# Mutating a minibinder against NusG

The starting design was a 78-residue helical minibinder aimed at NusG, a transcription termination/antitermination protein from Bacillota.

Target sequence: MAEDAKWYVIHTYSGYENAVAAAIMKAAENRNMTDLIHEVNIPLETVTEFTDAGEKTVERKVFPGYVLCKMVLTDDSWHLIHNVRGATGFVGAGGKAVPLTEQEIYDLGVERHEIVTGYGVGDNVKVIDGPLAGFNGVVEELEPEKDRVRVVVSMFGRETPVDLNLDQVEEIND

Starting binder: SPAMAEFMSMYARVKAKGKFTREDLRELERFLDEYYGESDLQREFYEVLERLKAMGLSEEKIVKLAFEFVMIGMKVLQ

Here is the predicted structure of the unmutated complex.
């Protein structure tokens, strides 16, 4: 099997992140190197801004001047990155590119990881926060990327689906 | 429904003042007596209220959550 791709941090001129990301992927396609260059990501965070028209949400770059690239690092892929206009090199120590750790990948949200909730669809859970704290239920639907879990609880003698945040729910230990 | 309209009016007034108080809880209790007396909603409301008090939450948070529970319950029962 080929070596596994890892996430590397690539320094760019500030404001060039989108152009660099597009250029990396285009270069990989043009050179038939998509087996080495898998994905480029610019980490964004969603923030709420208050304007004259009210609340709105915007996305902002978490790390201006950097892009993340999932790739197999070889001499060829290294040269591909260094030939991209606006890319200044890899982040690392001692002249070597240092890939992100699993914890860093998780913290940055650059891949869809199974978010560790302690529970999954079909599990018995307890609501631990909010107006329904103390209720028990069964997980019907789980959307960790949206911080959302649907739990069916018994209310008023009826099975009632309710939508909660992930941190409002915990697994019942049997 | 008339109950939902009155609840929403009460809830909007309480939210507009920016604080949930013991007096607001009494108003909510009277609302339940009027529209949901001897109902499963009223019975489970008091069970929830007791659980919230046992959690060591502030009085303001308990009252806020009490309003949220009633809104959920009314939606379920409509």
């Amino acid at each position: 099997m080929a070596e596994d791709a890892k996430w590397y941090v690539i320094h760019t001129y500030s404001g060039y992140e989108n152009a660099v990301a597009a250029a990396i992927m285009k270069a990989a396609e043009n050179r038939n190197m998509t087996d080495l260059i898998h994905e480029v990501n610019i980490p964004l965070e969603t923030v709420t801004e208050f304007t004259d028209a009210g609340e709105k949400t915007v996305e902002r770059k978490v790390f201006p001047g950097y892009v993340l690239c999932k790739m197999v690092l070889t001499d060829d892929s290294w040269h591909l990155i260094h030939n991209v206009r606006g890319a200044t090199g890899f982040v690392g120590a001692g002249g070597k590119a240092v890939p992100l750790t699993e914890q860093e990948i998780y913290d940055l949200g650059v891949e869809r990881h199974e978010i560790v909730t302690g529970y999954g669809v079909g599990d018995n859970v307890k609501v631990i926060d909010g107006p329904l704290a103390g209720f028990n239920g069964v997980v019907e639907e789980l959307e960790p990327e949206k911080d959302r879990v649907r739990v069916v609880v018994s209310m008023f003698g009826r099975e009632t689906p309710v939508d909660l945040n992930l941190d409002q729910v915990e697994e019942i230990n049997d | 429904s008339p109950a939902m309209a009155e609840f929403m009016s009460m809830y909007a007034r309480v939210k507009a003042k920016g604080k949930f108080t013991r007096e607001d809880l009494r108003e909510l209790e009277r609302f339940l007596d009027e529209y949901y007396g001897e109902s499963d909603l009223q019975r489970e409301f008091y069970e929830v209220l007791e659980r919230l008090k046992a959690m060591g939450l502030s009085e303001e948070k308990i009252v806020k959550l009490a309003f949220e529970f009633v809104m959920i319950g009314m939606k379920v029962l409509q």

Every structure here was modelled, and every verdict on binding is a prediction drawn from those models rather than a measurement.

The binder laid helices 3 and 4 across two neighbouring, largely nonpolar stretches of NusG. On the first, binder L65, E68 and I72 gathered around target P131, while binder V48 met target F135 and binder R51 hydrogen-bonded to the backbone of target A133. On the second, target F156 sat among binder D40, L41, E44, F69, V76 and L77.

## I72Q

The first candidate carried I72Q, and its predicted affinity fell below that of the starting design. In helix 4, I72 had rested against target P131, L132 and M155. With glutamine there, the binder could not be placed reliably, so its new contacts are unknown. A polar amide was plausibly a poor match for those nonpolar neighbours. The starting design remained the current lead.

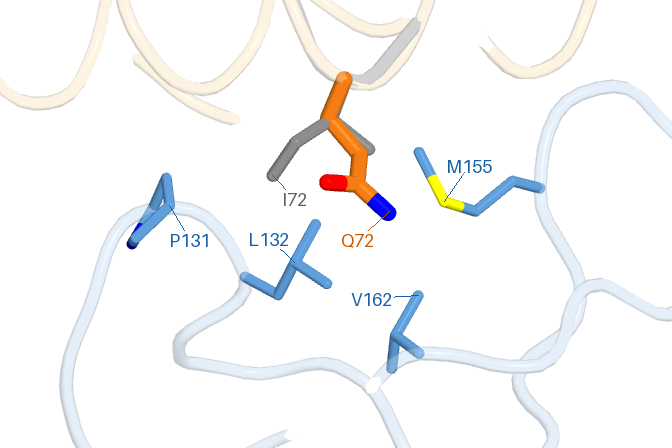
I72Q laid onto the earlier design's pose near target P131, L132, M155 and V162, with the old side chain gray, the new one orange and target residues blue. Only one of the repeated predictions is pictured each time, with dashes for its possible hydrogen bonds; the discussion ignores those that don't recur across predictions.

## E44T and V76I

Compared with the current lead, the binder carrying E44T and V76I showed about the same predicted affinity. Binder E44 had touched target F156 and hydrogen-bonded to its backbone; threonine gave up the bond but touched both F135 and F156. Isoleucine at 76 kept valine's contacts with target F156 and T160 and its backbone hydrogen bond to R158, and added packing against M155 and R158.

Elsewhere, binder Q78 gained a backbone hydrogen bond to target R158, but binder F69 lost target M155 and F156, and binder I72 lost M155. Gains and losses may have cancelled. Neither mutation was kept.

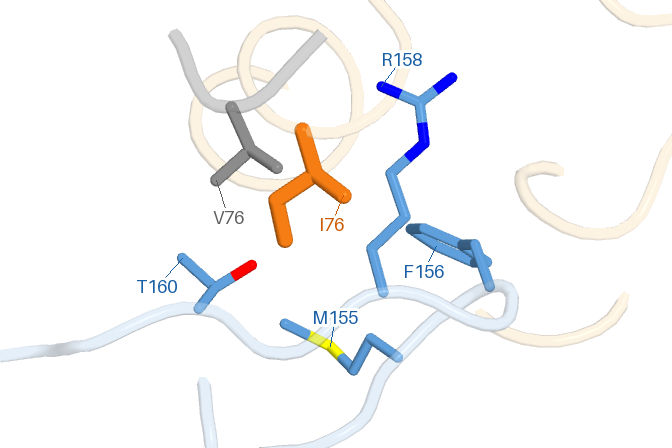
V76I beside target M155, F156, R158 and T160.

## E68H

Making E68H would probably compromise binding, according to the prediction. Binder E68 had lain against target P131, and the histidine candidate found no dependable placement. A stiff ring may fit beside that proline less easily than glutamate's flexible chain, though the lost negative charge could also matter. E68 stayed.

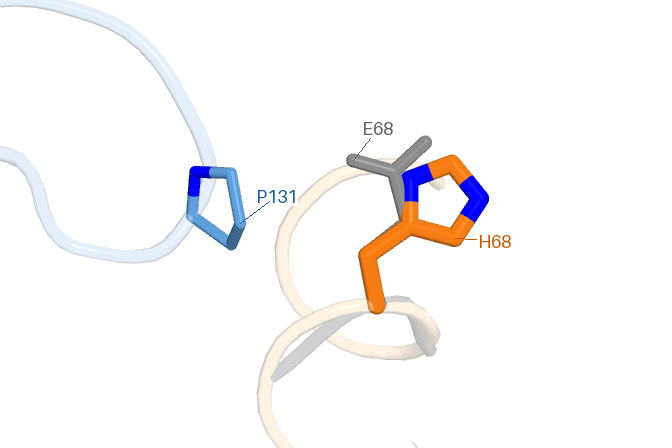
E68H laid onto the earlier design's pose, next to target P131.

## E44K and E68N

Grafting E44K and E68N onto the current lead loosened its predicted grip. The two glutamates had contacted target F156 and P131, respectively, and the new model was too uncertain to show what replaced those contacts. One mutation reversed a charge, while the other removed a charge and shortened the side chain. Either could have been responsible, and both were dropped.

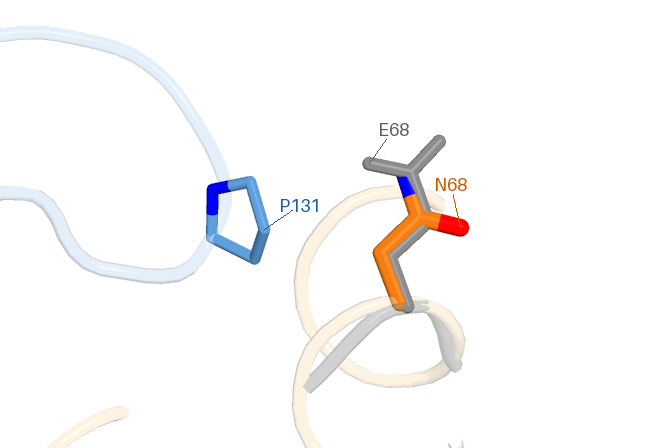
E68N laid onto the earlier design's pose, next to target P131.

## L65V

Following L65V, the complex was predicted to be less stable. Binder L65 had covered target G130 and P131, but the valine candidate had no trustworthy pose. Valine is shorter and branches right beside the backbone, so it may have reached that loop poorly or sat less comfortably in helix 4. It was not kept.

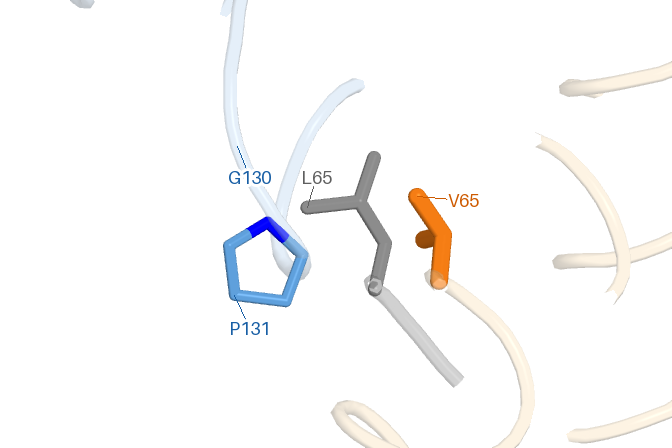
L65V beside target G130 and P131.

## L65N

With L65N, the complex was expected to form more readily. Asparagine touched target G130 and P131 just as leucine had, so the contacts alone don't explain the gain. Like leucine, and unlike valine, it branches one carbon farther from the backbone, and its polar end may suit a loop with exposed backbone groups. This candidate became the current lead.

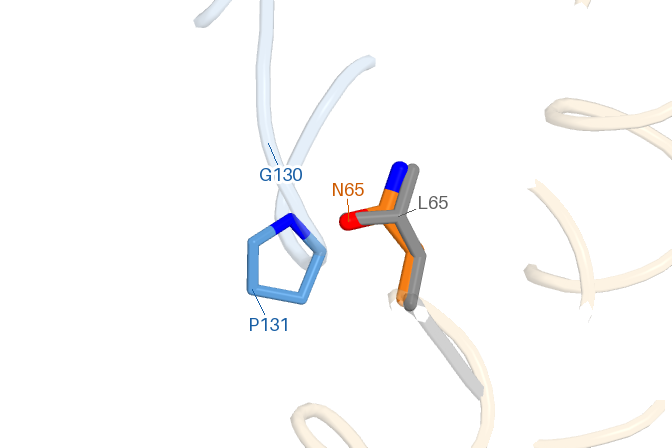
L65N beside target G130 and P131.

## L41W and L77M

The verdict on L41W with L77M was a large drop in predicted affinity. Both binder leucines had pressed on target F156, one from helix 3 and one from helix 4, and no convincing arrangement emerged without them. Bulky tryptophan may have crowded the site, or flexible methionine may have shaped it less well, but their effects can't be separated. Both leucines stayed.

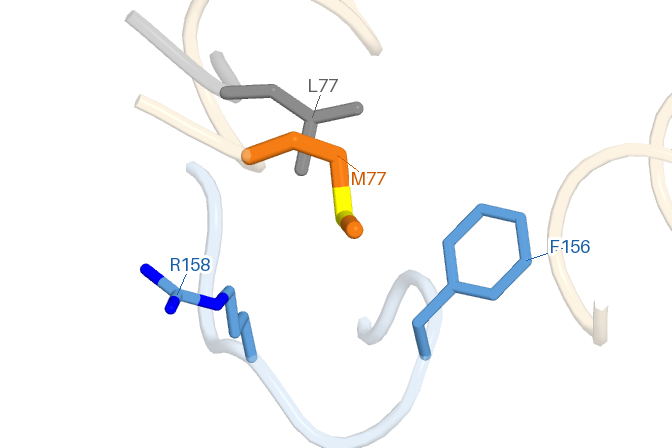
L77M beside target F156 and R158.

## G73A

Relative to the current lead, the binder carrying G73A showed essentially no change in computed affinity. Glycine had only grazed target F156, whereas alanine's methyl group sat against it. Binder E44 picked up target F135, and binder V76 picked up target M155. Perhaps offsetting this, target F156 lost its contact with binder F69 and its backbone hydrogen bond from E44. The lead was unchanged.

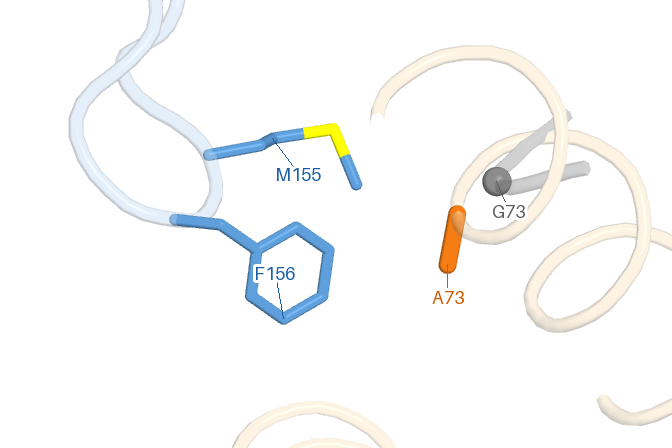
G73A beside target M155 and F156.

## F69Y and G73A

Making F69Y and G73A together was predicted to improve binding. Binder F69 had touched target L132, F135, M155 and F156, while tyrosine kept only L132. A73 again met target F156, with the same shifts at binder E44 and V76, and binder R51 now also lay against target G134.

Since G73A alone had made little difference, the gain points to the tyrosine, at least alongside A73. Its hydroxyl made no evident hydrogen bond to the target, so the reason is unclear. Both mutations joined L65N in the current lead.

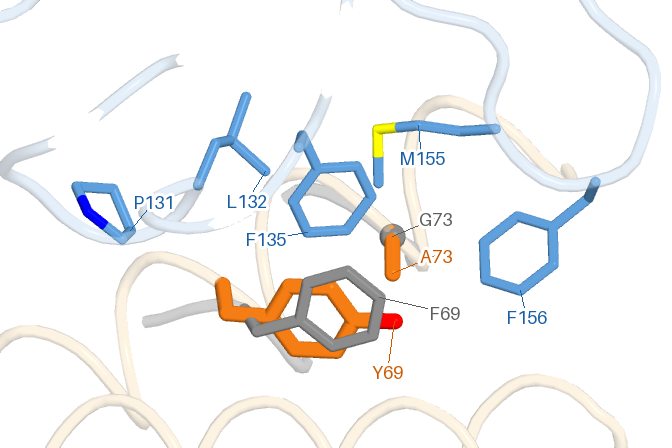
F69Y and G73A with target P131, L132, F135, M155 and F156.

## E44R

Adding E44R to the current lead weakened its modelled hold on NusG. Glutamate had been touching both target F135 and F156. Arginine kept only F156, and binder V76 lost its own contact with that ring. The longer, positively charged side chain may have disturbed the packing around it. The mutation was discarded.

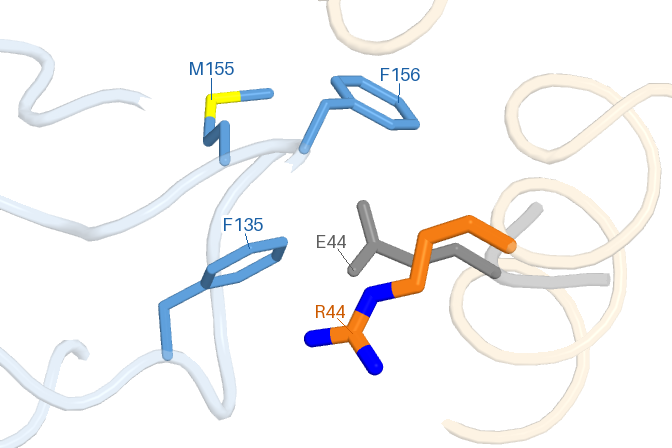
E44R near target F135, M155 and F156.

## E44I

After E44I, the modelled complex was less stable. Isoleucine held on to target F135 but let go of F156. Binder V48, M55 and Y69 also lost their contacts with target F135, A133 and L132, respectively. Nonpolar character was apparently not enough: glutamate may have had a better shape for spanning both rings without unsettling its neighbours. E44 was retained.

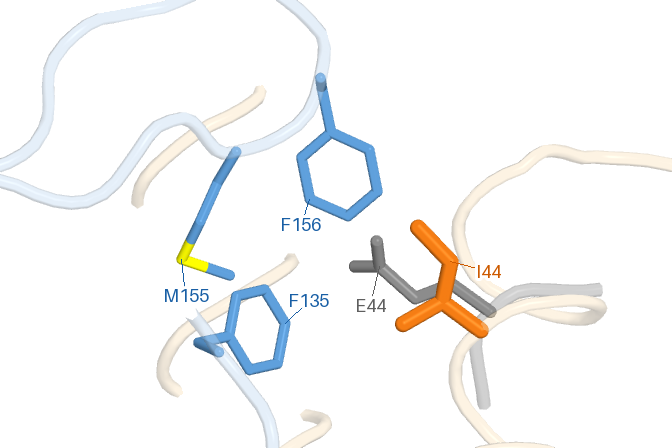
E44I near target F135, M155 and F156.

## K17R

With K17R, the complex was expected to form about as readily as before. This position lay in binder helix 1, where neither lysine nor arginine made lasting contact with the target. A swap that preserved charge away from the interface presumably had little to alter, and it was not carried forward.

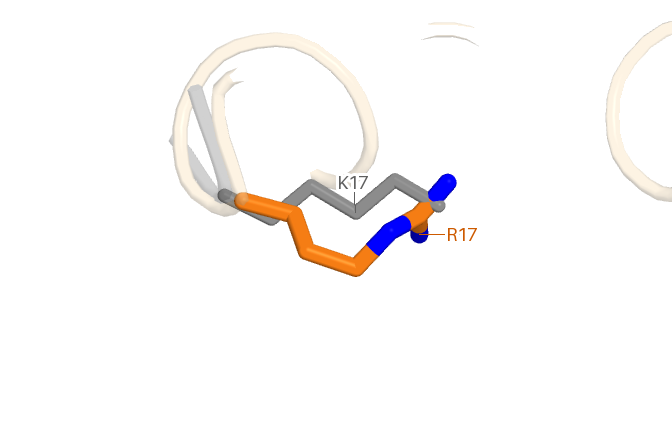
K17R, with no target residue close enough to be drawn.

## V76I

For V76I on its own, predicted affinity was far below that of the current lead. Valine had been nestled against target M155, F156, R158 and T160. Isoleucine preserved the backbone hydrogen bond to R158 and the other contacts, but no longer packed against R158 itself.

That modest change hardly explains so large a loss. The same mutation had been tolerated alongside E44T in the starting design, so room for the extra carbon may depend on the surrounding residues. V76 stayed.

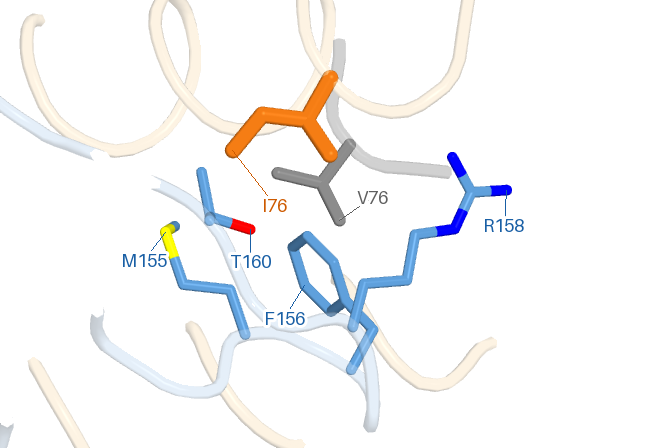
V76I among target M155, F156, R158 and T160.

## I72F and Q78W

Compared with the current lead, the binder carrying I72F and Q78W showed a large loss of predicted affinity. Phenylalanine kept isoleucine's contacts with target P131, L132 and M155 and reached V162 too. At the binder's tail, Q78 had made a backbone hydrogen bond to target R158, whereas tryptophan found no stable partner.

Binder E44 regained its hydrogen bond to target F156, and binder L52 met target A133. However, binder R51 lost its hydrogen bond to A133, and binder N65 came off target G130 and P131. The added bulk may have shifted the binder, though neither mutation can be blamed individually. Both were dropped.

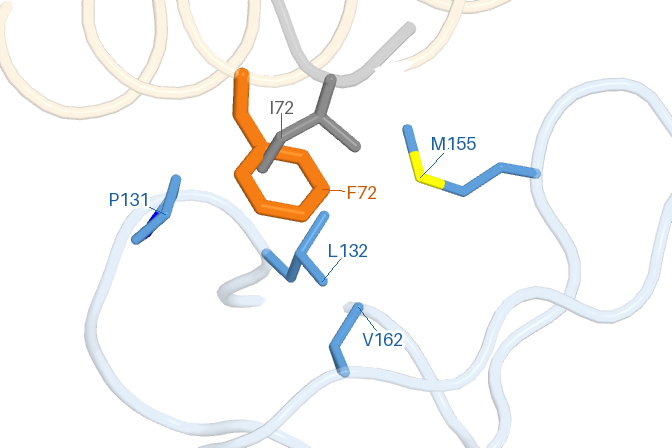
I72F beside target P131, L132, M155 and V162.

## L52Y

Making L52Y would probably improve binding, the prediction indicated. In helix 3, leucine had only brushed target G130. Tyrosine lay against target P131 and hydrogen-bonded to its backbone. Aromatic rings pack well on proline, and a hydroxyl can donate a hydrogen bond to a backbone carbonyl, which likely explains the gain. This candidate became the current lead.

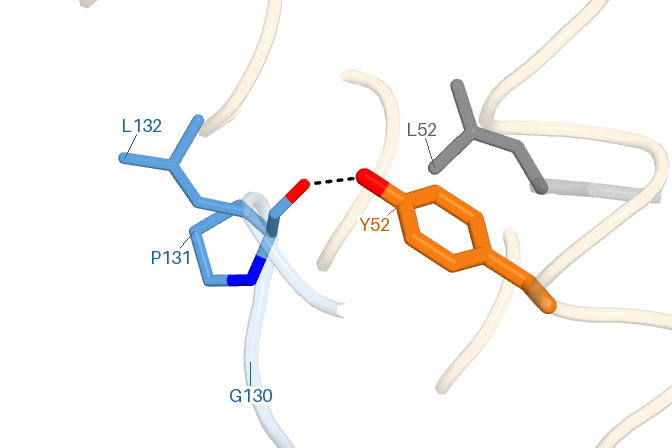
L52Y beside target G130, P131 and L132.

## The final design: L52Y, L65N, F69Y and G73A

That last candidate was the best overall. It was predicted to bind far better than the starting design, with a confidently modelled interface that also included a salt bridge between binder K61 and target D129.

Final binder: SPAMAEFMSMYARVKAKGKFTREDLRELERFLDEYYGESDLQREFYEVLERYKAMGLSEEKIVKNAFEYVMIAMKVLQ

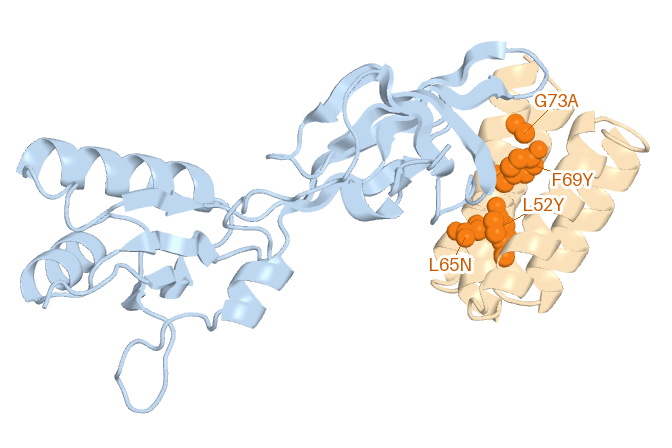
The whole final complex, with the target pale blue, the binder pale orange and side chains that differ from the start as orange spheres.

## What NusG wants from a binder

Around target F156, the predictions favor a close-fitting, mostly nonpolar cradle: binder L41, L77 and V76, with a small alanine tolerated at 73. Glutamate at 44, spanning target F135 and F156, is preferred to arginine or isoleucine.

Along the target loop from D129 to A133, they favor packing combined with polar contacts. Binder Y52 and R51 hydrogen-bond to the loop's backbone, N65 and E68 flank target P131, and Y69 (tested with A73) and a nonpolar I72 cover target L132.

They disfavor valine at 65, histidine at 68, glutamine at 72 and, in the improved interface, isoleucine at 76. The pairs E44K/E68N, L41W/L77M and I72F/Q78W are also best avoided. Overall, the predictions favor reaching the target loop's backbone from the edge of the interface while preserving the fit around F156.